# Side-chain swaps in a minibinder for a fatty acid-binding protein

The target was fatty acid-binding protein 1-like isoform X1 from *Lineus longissimus*.

Target sequence: MIMSLDQVVGSWEYDTSENVEEYMDDLGLSDEMKEKARQSQPRYEIEHDGTTWTFRAIMGDFKRETKFKLGEAFQTSTIDGREVTSTVRQDGNKLVEEQAHPAFNSTITRWVEGDNLMMTITAKSVMCKVKYRKTD

Starting binder sequence: LSEFAERQIREFNQRMREAFDEAYAEIEEAARNGTLTKETIRSAQDDYYASFGEDAEELIRKVREHDEDNGEDDDDVEAVYEYLLLFLFQ

Predicted structure:
Amino acid sequence: MIMSLDQVVGSWEYDTSENVEEYMDDLGLSDEMKEKARQSQPRYEIEHDGTTWTFRAIMGDFKRETKFKLGEAFQTSTIDGREVTSTVRQDGNKLVEEQAHPAFNSTITRWVEGDNLMMTITAKSVMCKVKYRKTD
Amino acid sequence: LSEFAERQIREFNQRMREAFDEAYAEIEEAARNGTLTKETIRSAQDDYYASFGEDAEELIRKVREHDEDNGEDDDDVEAVYEYLLLFLFQ
């Protein structure tokens, strides 16, 4: 039933993460960028109108929106210029995003535990886990 | 955010699109030639992310120098960091 996914809807602020240092190394971030990332306070917003979902990542005055329908492939560009094909599907109480490209695949999984939005990101060989707490 | 910093961000984005296209073209060429392996894919990925790190550092350096030359402290530099970190928290 779709009502279990409505728990991810809301506004979320960064709390903590696991394996973020390894994830940053996997992505090639410079030492200066890694230090800034350690000090950052990203926010995340999720909404839908019953059919179209919006994922919104926020850092300071910048935001990145992704709009999609479950099960329908869509094209997106990352802020670093990557062109990827994404599909988001429901798997139980989780939203599973597969970013598919012949060279650059990743899986992003989002779900709620209590008052927290959990997210895992897998890139290359490392899985990073991020926990956001509800702010609304 | 100043017009100078906005221009530097646009140029950075353009260079990253070009780097991505180059990495993809290398993988396609190896596939056509029958030389594609997991190691060649990993090498193209590593090169791309190294370019991201280098170009991000250069972007920050240019904006920082411009702010210092005009007597401005760090306002644009911090905004550029925030822009770049959106990549991390998809």

Every structure and outcome here comes from computation, and no affinity was measured.

## Arg42→Phe + Tyr49→Asn

With Arg42→Phe + Tyr49→Asn, predicted affinity was far lower than for the starting design, which served as the reference. Both original residues, in the binder's second helix, had touched target Lys124, and Tyr49 also lay against target Leu27 and Phe104. The variant could not be placed reliably on the target. Losing the ring at 49 may have removed an important nonpolar surface, although Phe42 could share the blame.

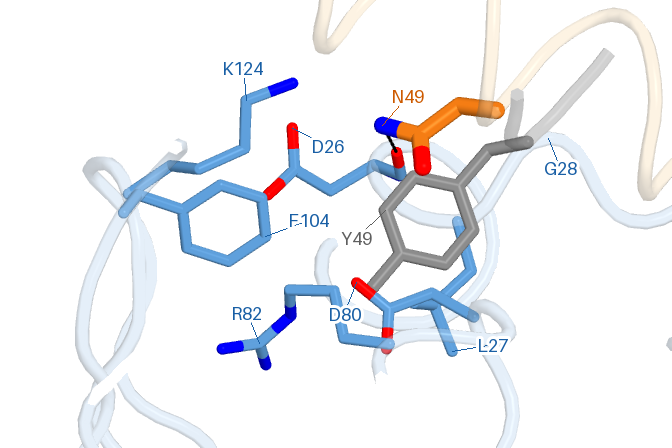
Tyr49→Asn near target Leu27, Phe104 and Lys124, with the old side chain gray, the new one orange and target residues blue. These views use one predicted model apiece and draw its polar contacts as dashes; the description keeps to bonds found in a majority of the models.

## Phe20→His + Glu82→Pro

The predicted effect of Phe20→His + Glu82→Pro was negative. In the binder's first helix, His20 hydrogen-bonded to target Arg82 and kept target Phe104, but lost phenylalanine's contact with target His101. In the third helix, Pro82 traded target Phe62 for Gly60, and several later binder residues lost contacts. Proline lacks a backbone amide hydrogen and may have strained that helix.

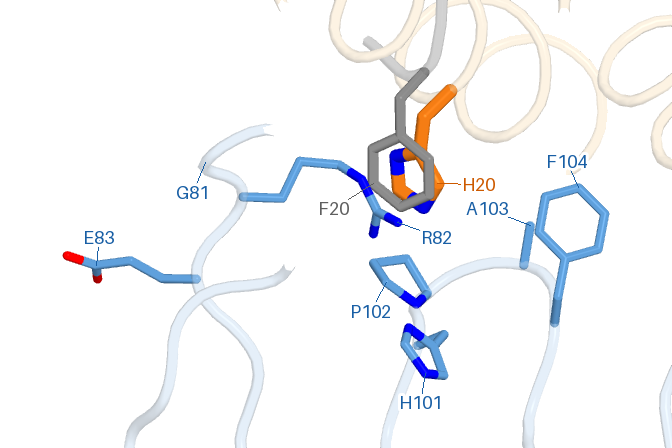
Phe20→His with target Arg82, His101 and Phe104.

## Leu86→Tyr

Leu86→Tyr was predicted to be tolerated, and the reference stayed unchanged. This third-helix position kept target Met59, Phe62, Lys63 and Ile79. Tyrosine gave up target Ala57 and Ile58, but reached target Arg64 and hydrogen-bonded to the backbone of target Lys63. The gains and losses apparently balanced.

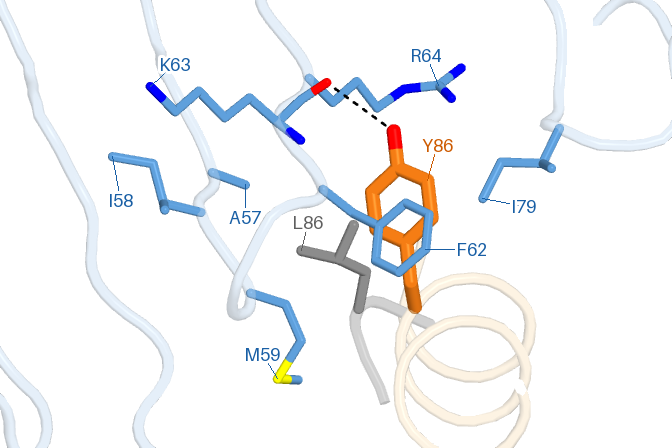
Leu86→Tyr among target Ala57, Met59, Phe62, Lys63, Arg64 and Ile79.

## Asp46→Glu + Glu57→Lys

Asp46→Glu + Glu57→Lys made the binder less likely to bind, by the model. In its second helix, Asp46 had formed a salt bridge with target Lys124, and Glu57 had touched target Ser30. Neither replacement held a lasting contact. Glutamate kept the charge at 46, but its extra methylene may have spoiled the geometry of the bridge.

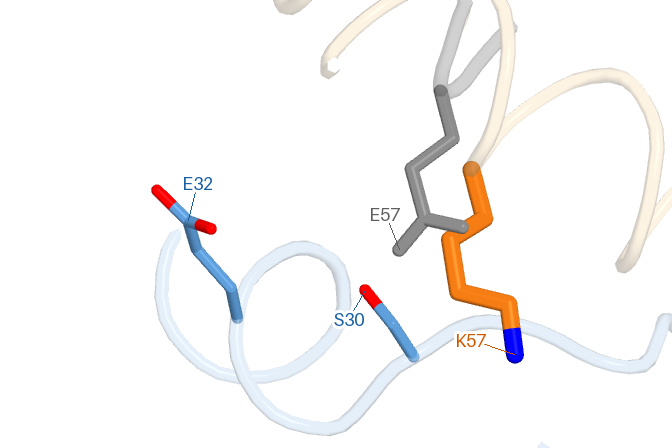
Glu57→Lys near target Ser30 and Glu32.

## Asn13→Phe + Phe89→Leu

Asn13→Phe + Phe89→Leu was predicted to be damaging. Phe13, in the first helix, met target Asp80, whereas asparagine had only grazed target Ile79. Near the binder's C-terminus, Leu89 kept target Pro42 but exchanged target Met59 for Tyr14. The binder also shifted, separating its Phe20 from target Arg82 and His101. That displacement may have mattered more than either local change.

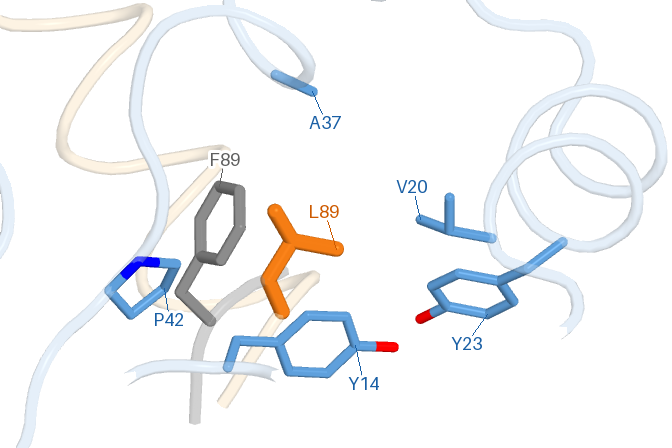
Phe89→Leu near target Tyr14 and Pro42, with the old binder laid onto the new pose.

## Gly53→Ala

For Gly53→Ala, predicted affinity was higher, and this variant became the reference. Both residues merely brushed target Gly28, so direct contact did not explain the gain. Alanine favors helices more than glycine does and may have steadied the second helix. Elsewhere, binder Arg42 gained a salt bridge to target Asp26 and binder Phe89 reached target Tyr23, but both contacts had also appeared with Leu86→Tyr, without a net benefit.

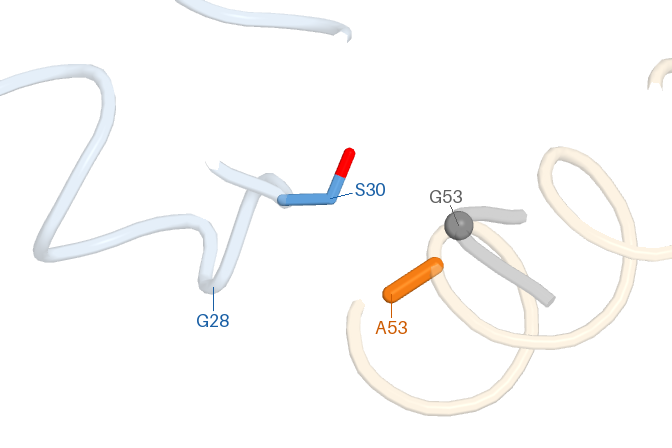
Gly53→Ala beside target Gly28 and Ser30.

## Asn13→Lys + Ala56→Ile

Asn13→Lys + Ala56→Ile left predicted affinity about level, and neither swap was kept. Binder Asn13 now rested against target Asp80; lysine preserved that contact and added target Gly81, but formed no salt bridge. Position 56, in the second helix, went from skimming target Met33 to skimming target Leu29. The added bulk seemingly found little to grip.

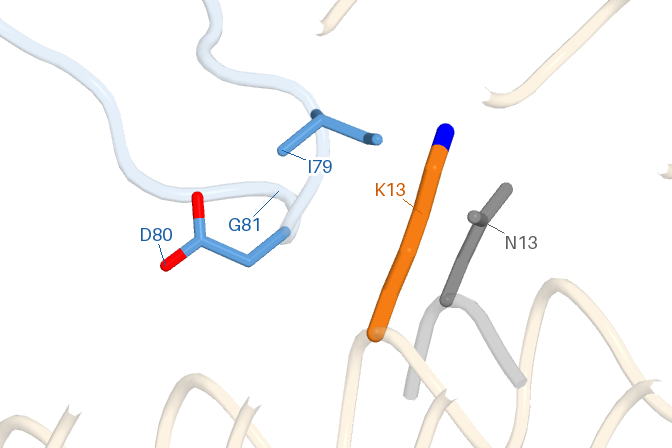
Asn13→Lys near target Ile79, Asp80 and Gly81.

## Phe52→Trp + Phe87→Arg

Predicted affinity for Phe52→Trp + Phe87→Arg was lower. In the second helix, Trp52 lay against target Leu29 just as phenylalanine had. In the third, Arg87 retained target Asp80 but lost target Ile79. It made no salt bridge with the aspartate, so the binder may have surrendered nonpolar contact without an electrostatic return.

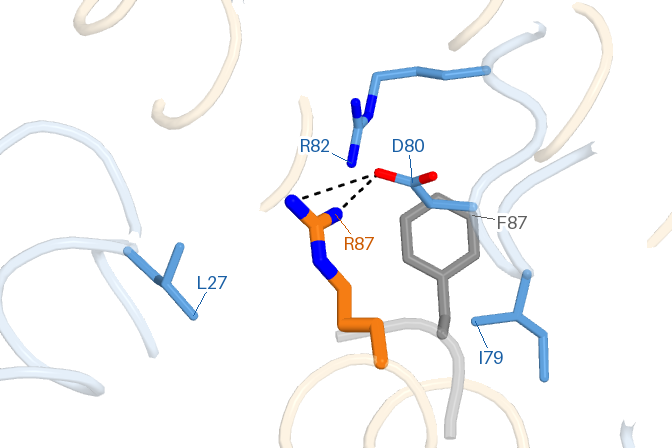
Phe87→Arg beside target Ile79 and Asp80.

## Tyr49→Trp + Glu82→Asp

Tyr49→Trp + Glu82→Asp was predicted to be advantageous, and both swaps joined Ala53 in the reference. The larger ring of Trp49 kept target Leu27 and Lys124 and extended to target Ala123. The shorter Asp82 stayed against target Met59 and Phe62 while leaving target Gly60. Binder Phe89 also gained target Val20 and Met24, and the backbone of binder Leu88 hydrogen-bonded to target Tyr23. The third helix may have settled more snugly, but neither swap could be credited alone.

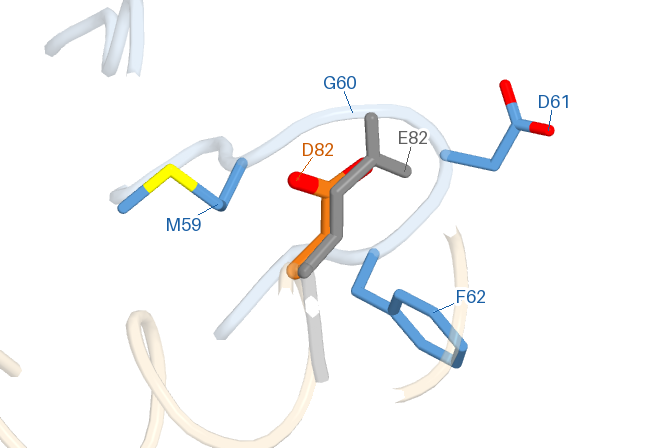
Glu82→Asp beside target Met59, Gly60 and Phe62.

## Tyr83→Arg + Leu88→Met

Tyr83→Arg + Leu88→Met had a negative predicted effect. In the third helix, Arg83 kept target Phe62 but lost both the packing and the backbone hydrogen bond that tyrosine made with target Ile79. Met88 lost contact with target Leu29 and the hydrogen bond to target Tyr23, only grazing its surroundings. Two flexible side chains may have fitted less securely than the residues they replaced.

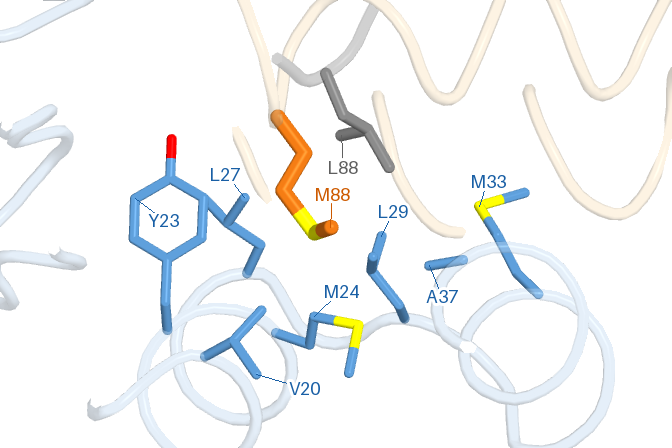
Leu88→Met among target Tyr23, Met24, Leu29 and Ala37.

## Glu57→Phe

By the model, Glu57→Phe was about as likely to bind as the reference, and it was not carried forward. Glutamate had scarcely reached target Ser30, and phenylalanine found no consistent partner. Position 57 therefore looked peripheral, which hinted that Asp46→Glu had been the costlier half of the earlier Asp46→Glu + Glu57→Lys pair.

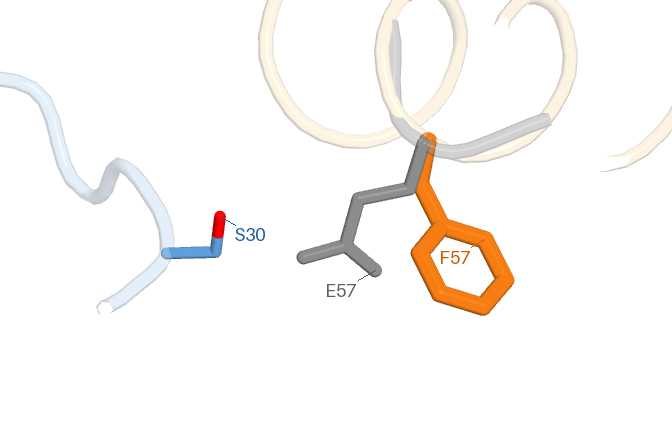
Glu57→Phe near target Ser30.

## Arg64→Lys + Tyr83→Ser

With Arg64→Lys + Tyr83→Ser, predicted affinity was lower. Lys64, in the second helix, preserved the salt bridge to target Glu32. Ser83 still touched target Phe62 but, like arginine before it, lost both interactions with target Ile79. Serine has a hydroxyl but lacks tyrosine's reach and ring, making it the likelier cause.

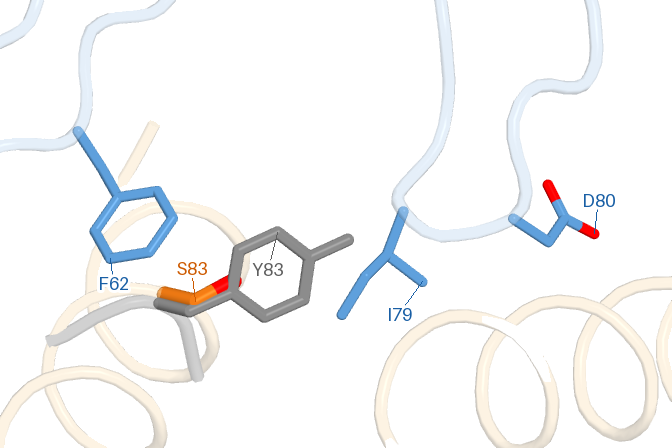
Tyr83→Ser near target Phe62 and Ile79.

## Ala44→Pro + Glu78→Phe

Ala44→Pro + Glu78→Phe was predicted to be severely damaging. Position 44 made only glancing contact with target Phe104 before and after, but proline could have distorted the binder's second helix. In the third helix, Phe78 removed the salt bridge to target Lys36 and hardly touched that residue. Backbone strain and the lost charge pair were both plausible causes.

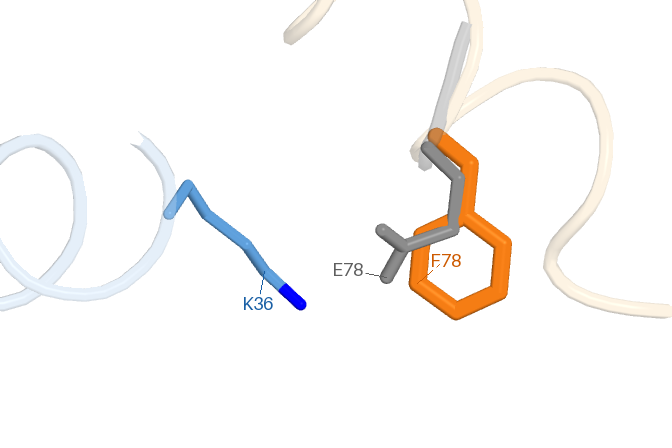
Glu78→Phe beside target Lys36.

## Asn13→Lys + Asp82→Tyr

The Asn13→Lys + Asp82→Tyr variant was less likely to bind, by the model. Lys13 kept the contact with target Asp80, and Tyr82 added target Gly60 to the existing Met59 and Phe62 contacts. Since Lys13 had been tolerated in an earlier pair, suspicion fell on the bulky tyrosine, although the contacts showed no clear defect.

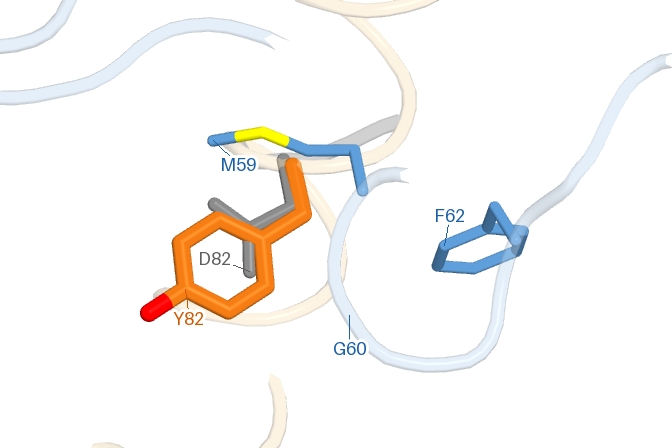
Asp82→Tyr against target Met59, Gly60 and Phe62.

## Gln45→Ala + Leu88→Val

The predicted effect of Gln45→Ala + Leu88→Val was positive, and the variant became the reference. In the second helix, Ala45 kept target Phe104 and gained target Lys124. Val88 preserved the contact with target Leu29 and the backbone hydrogen bond to target Tyr23, while binder Leu85 regained target Met33. Smaller side chains may have allowed a closer fit, though their separate contributions were unresolved.

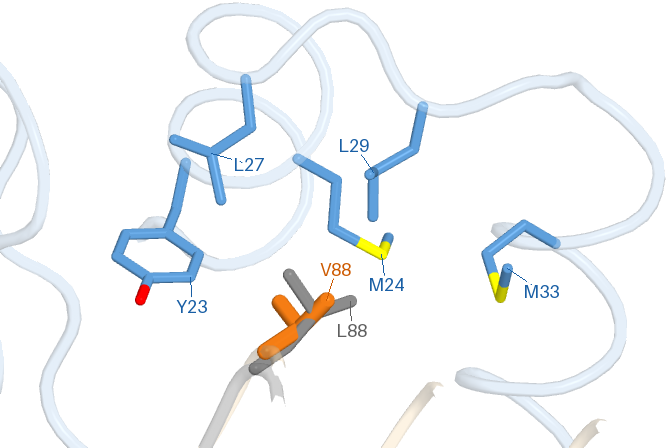
Leu88→Val near target Tyr23, Leu29 and Met33.

## Phe20→Asn + Tyr48→Phe

For Phe20→Asn + Tyr48→Phe, predicted affinity was lower. Asn20 hydrogen-bonded to target His101 but gave up the ring's packing against target Arg82, His101 and Phe104. In the second helix, Phe48 lost tyrosine's contact with target Phe104. As with His20, a new hydrogen bond did not rescue the variant, suggesting that this patch preferred a broad nonpolar face.

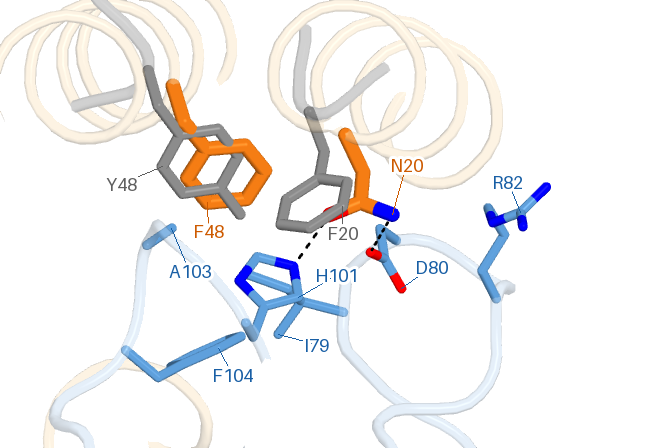
Phe20→Asn + Tyr48→Phe near target Arg82, His101 and Phe104.

## Met16→Gln + Tyr48→Phe

Met16→Gln + Tyr48→Phe was predicted to be damaging. Gln16, in the first helix, lost methionine's contact with target Asp80, and Phe48 again lost target Phe104. Tyr48 had hydrogen-bonded to target Asp80 in some models, though not in this reference. Its hydroxyl may have helped position the ring, but that swap was never tested alone.

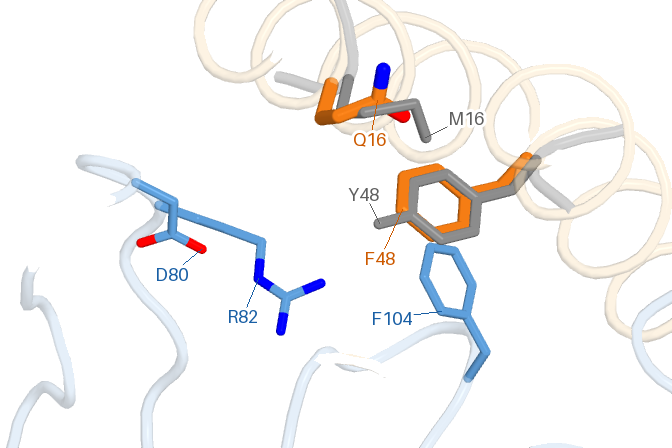
Met16→Gln + Tyr48→Phe near target Asp80, Arg82 and Phe104.

## Asp82→Met + Val88→Phe

Asp82→Met + Val88→Phe had a strongly negative predicted effect. Met82 touched target Met59 and Phe62, as aspartate had. Phe88 spread across target Tyr23, Met24, Leu27 and Leu29 but lost the backbone hydrogen bond to Tyr23. Binder Arg17 also parted from target Asp80 and Arg82. Despite its extra contacts, the large ring may have wedged the binder out of its preferred position.

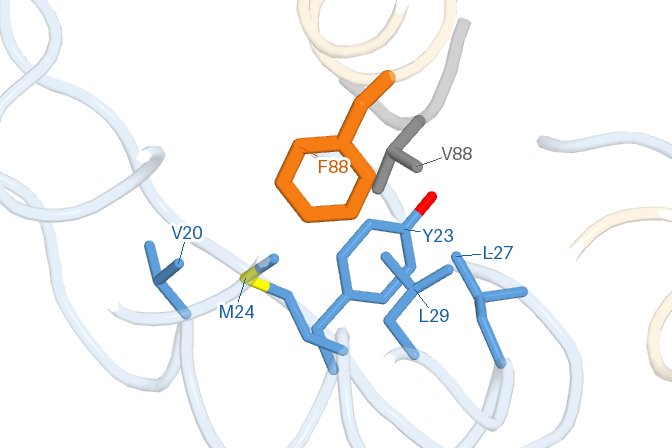
Val88→Phe among target Tyr23, Met24, Leu27 and Leu29.

## The resulting design

The best design carried Gln45→Ala + Tyr49→Trp + Gly53→Ala + Glu82→Asp + Leu88→Val. Its predicted affinity was far higher than that of the starting binder, and its interface was modelled with confidence.

Final binder sequence: LSEFAERQIREFNQRMREAFDEAYAEIEEAARNGTLTKETIRSAADDYWASFAEDAEELIRKVREHDEDNGEDDDDVEAVYDYLLLFVFQ

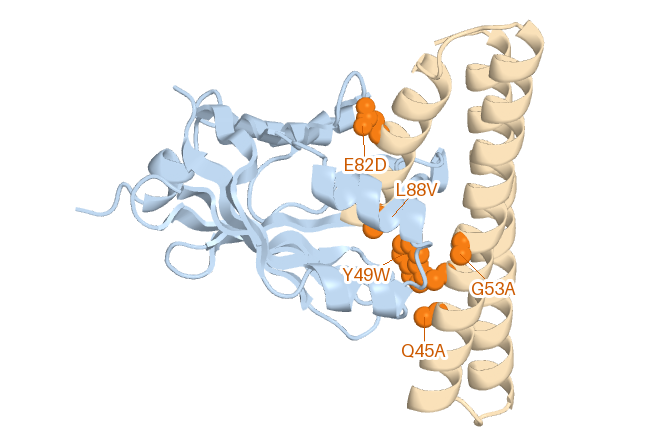
The final complex, with the target pale blue, the binder pale orange and the side chains that differ from the start as orange spheres.

## What the predictions favored for this target

The binder's third helix carried much of the modelled interface. Its Tyr81, Leu84 and Leu85 covered target Met33, and its Phe89 met target Val20, Tyr23 and Met24. Binder Tyr83, Leu86 and Phe87 gathered around target Ile79, where the predictions favored large hydrophobic or aromatic residues and accepted tyrosine at 86. Compact residues appeared to suit two neighboring binder positions: aspartate at 82 and valine at 88.

On the other helices, the favored pattern was Phe20 and Tyr48 against target Phe104, a large aromatic at 49 against target Leu27 and Lys124, and alanine at 45 and 53. Binder Asp46, Arg64 and Glu78 supplied salt bridges to target Lys124, Glu32 and Lys36, respectively. Binder position 57 seemed to offer little.

The predictions argued against helical prolines, broken salt bridges, polar replacements for the contacting rings, and added bulk at binder positions 82 and 88. Most of these lessons came from paired swaps, so they applied more firmly to the combinations than to any single residue.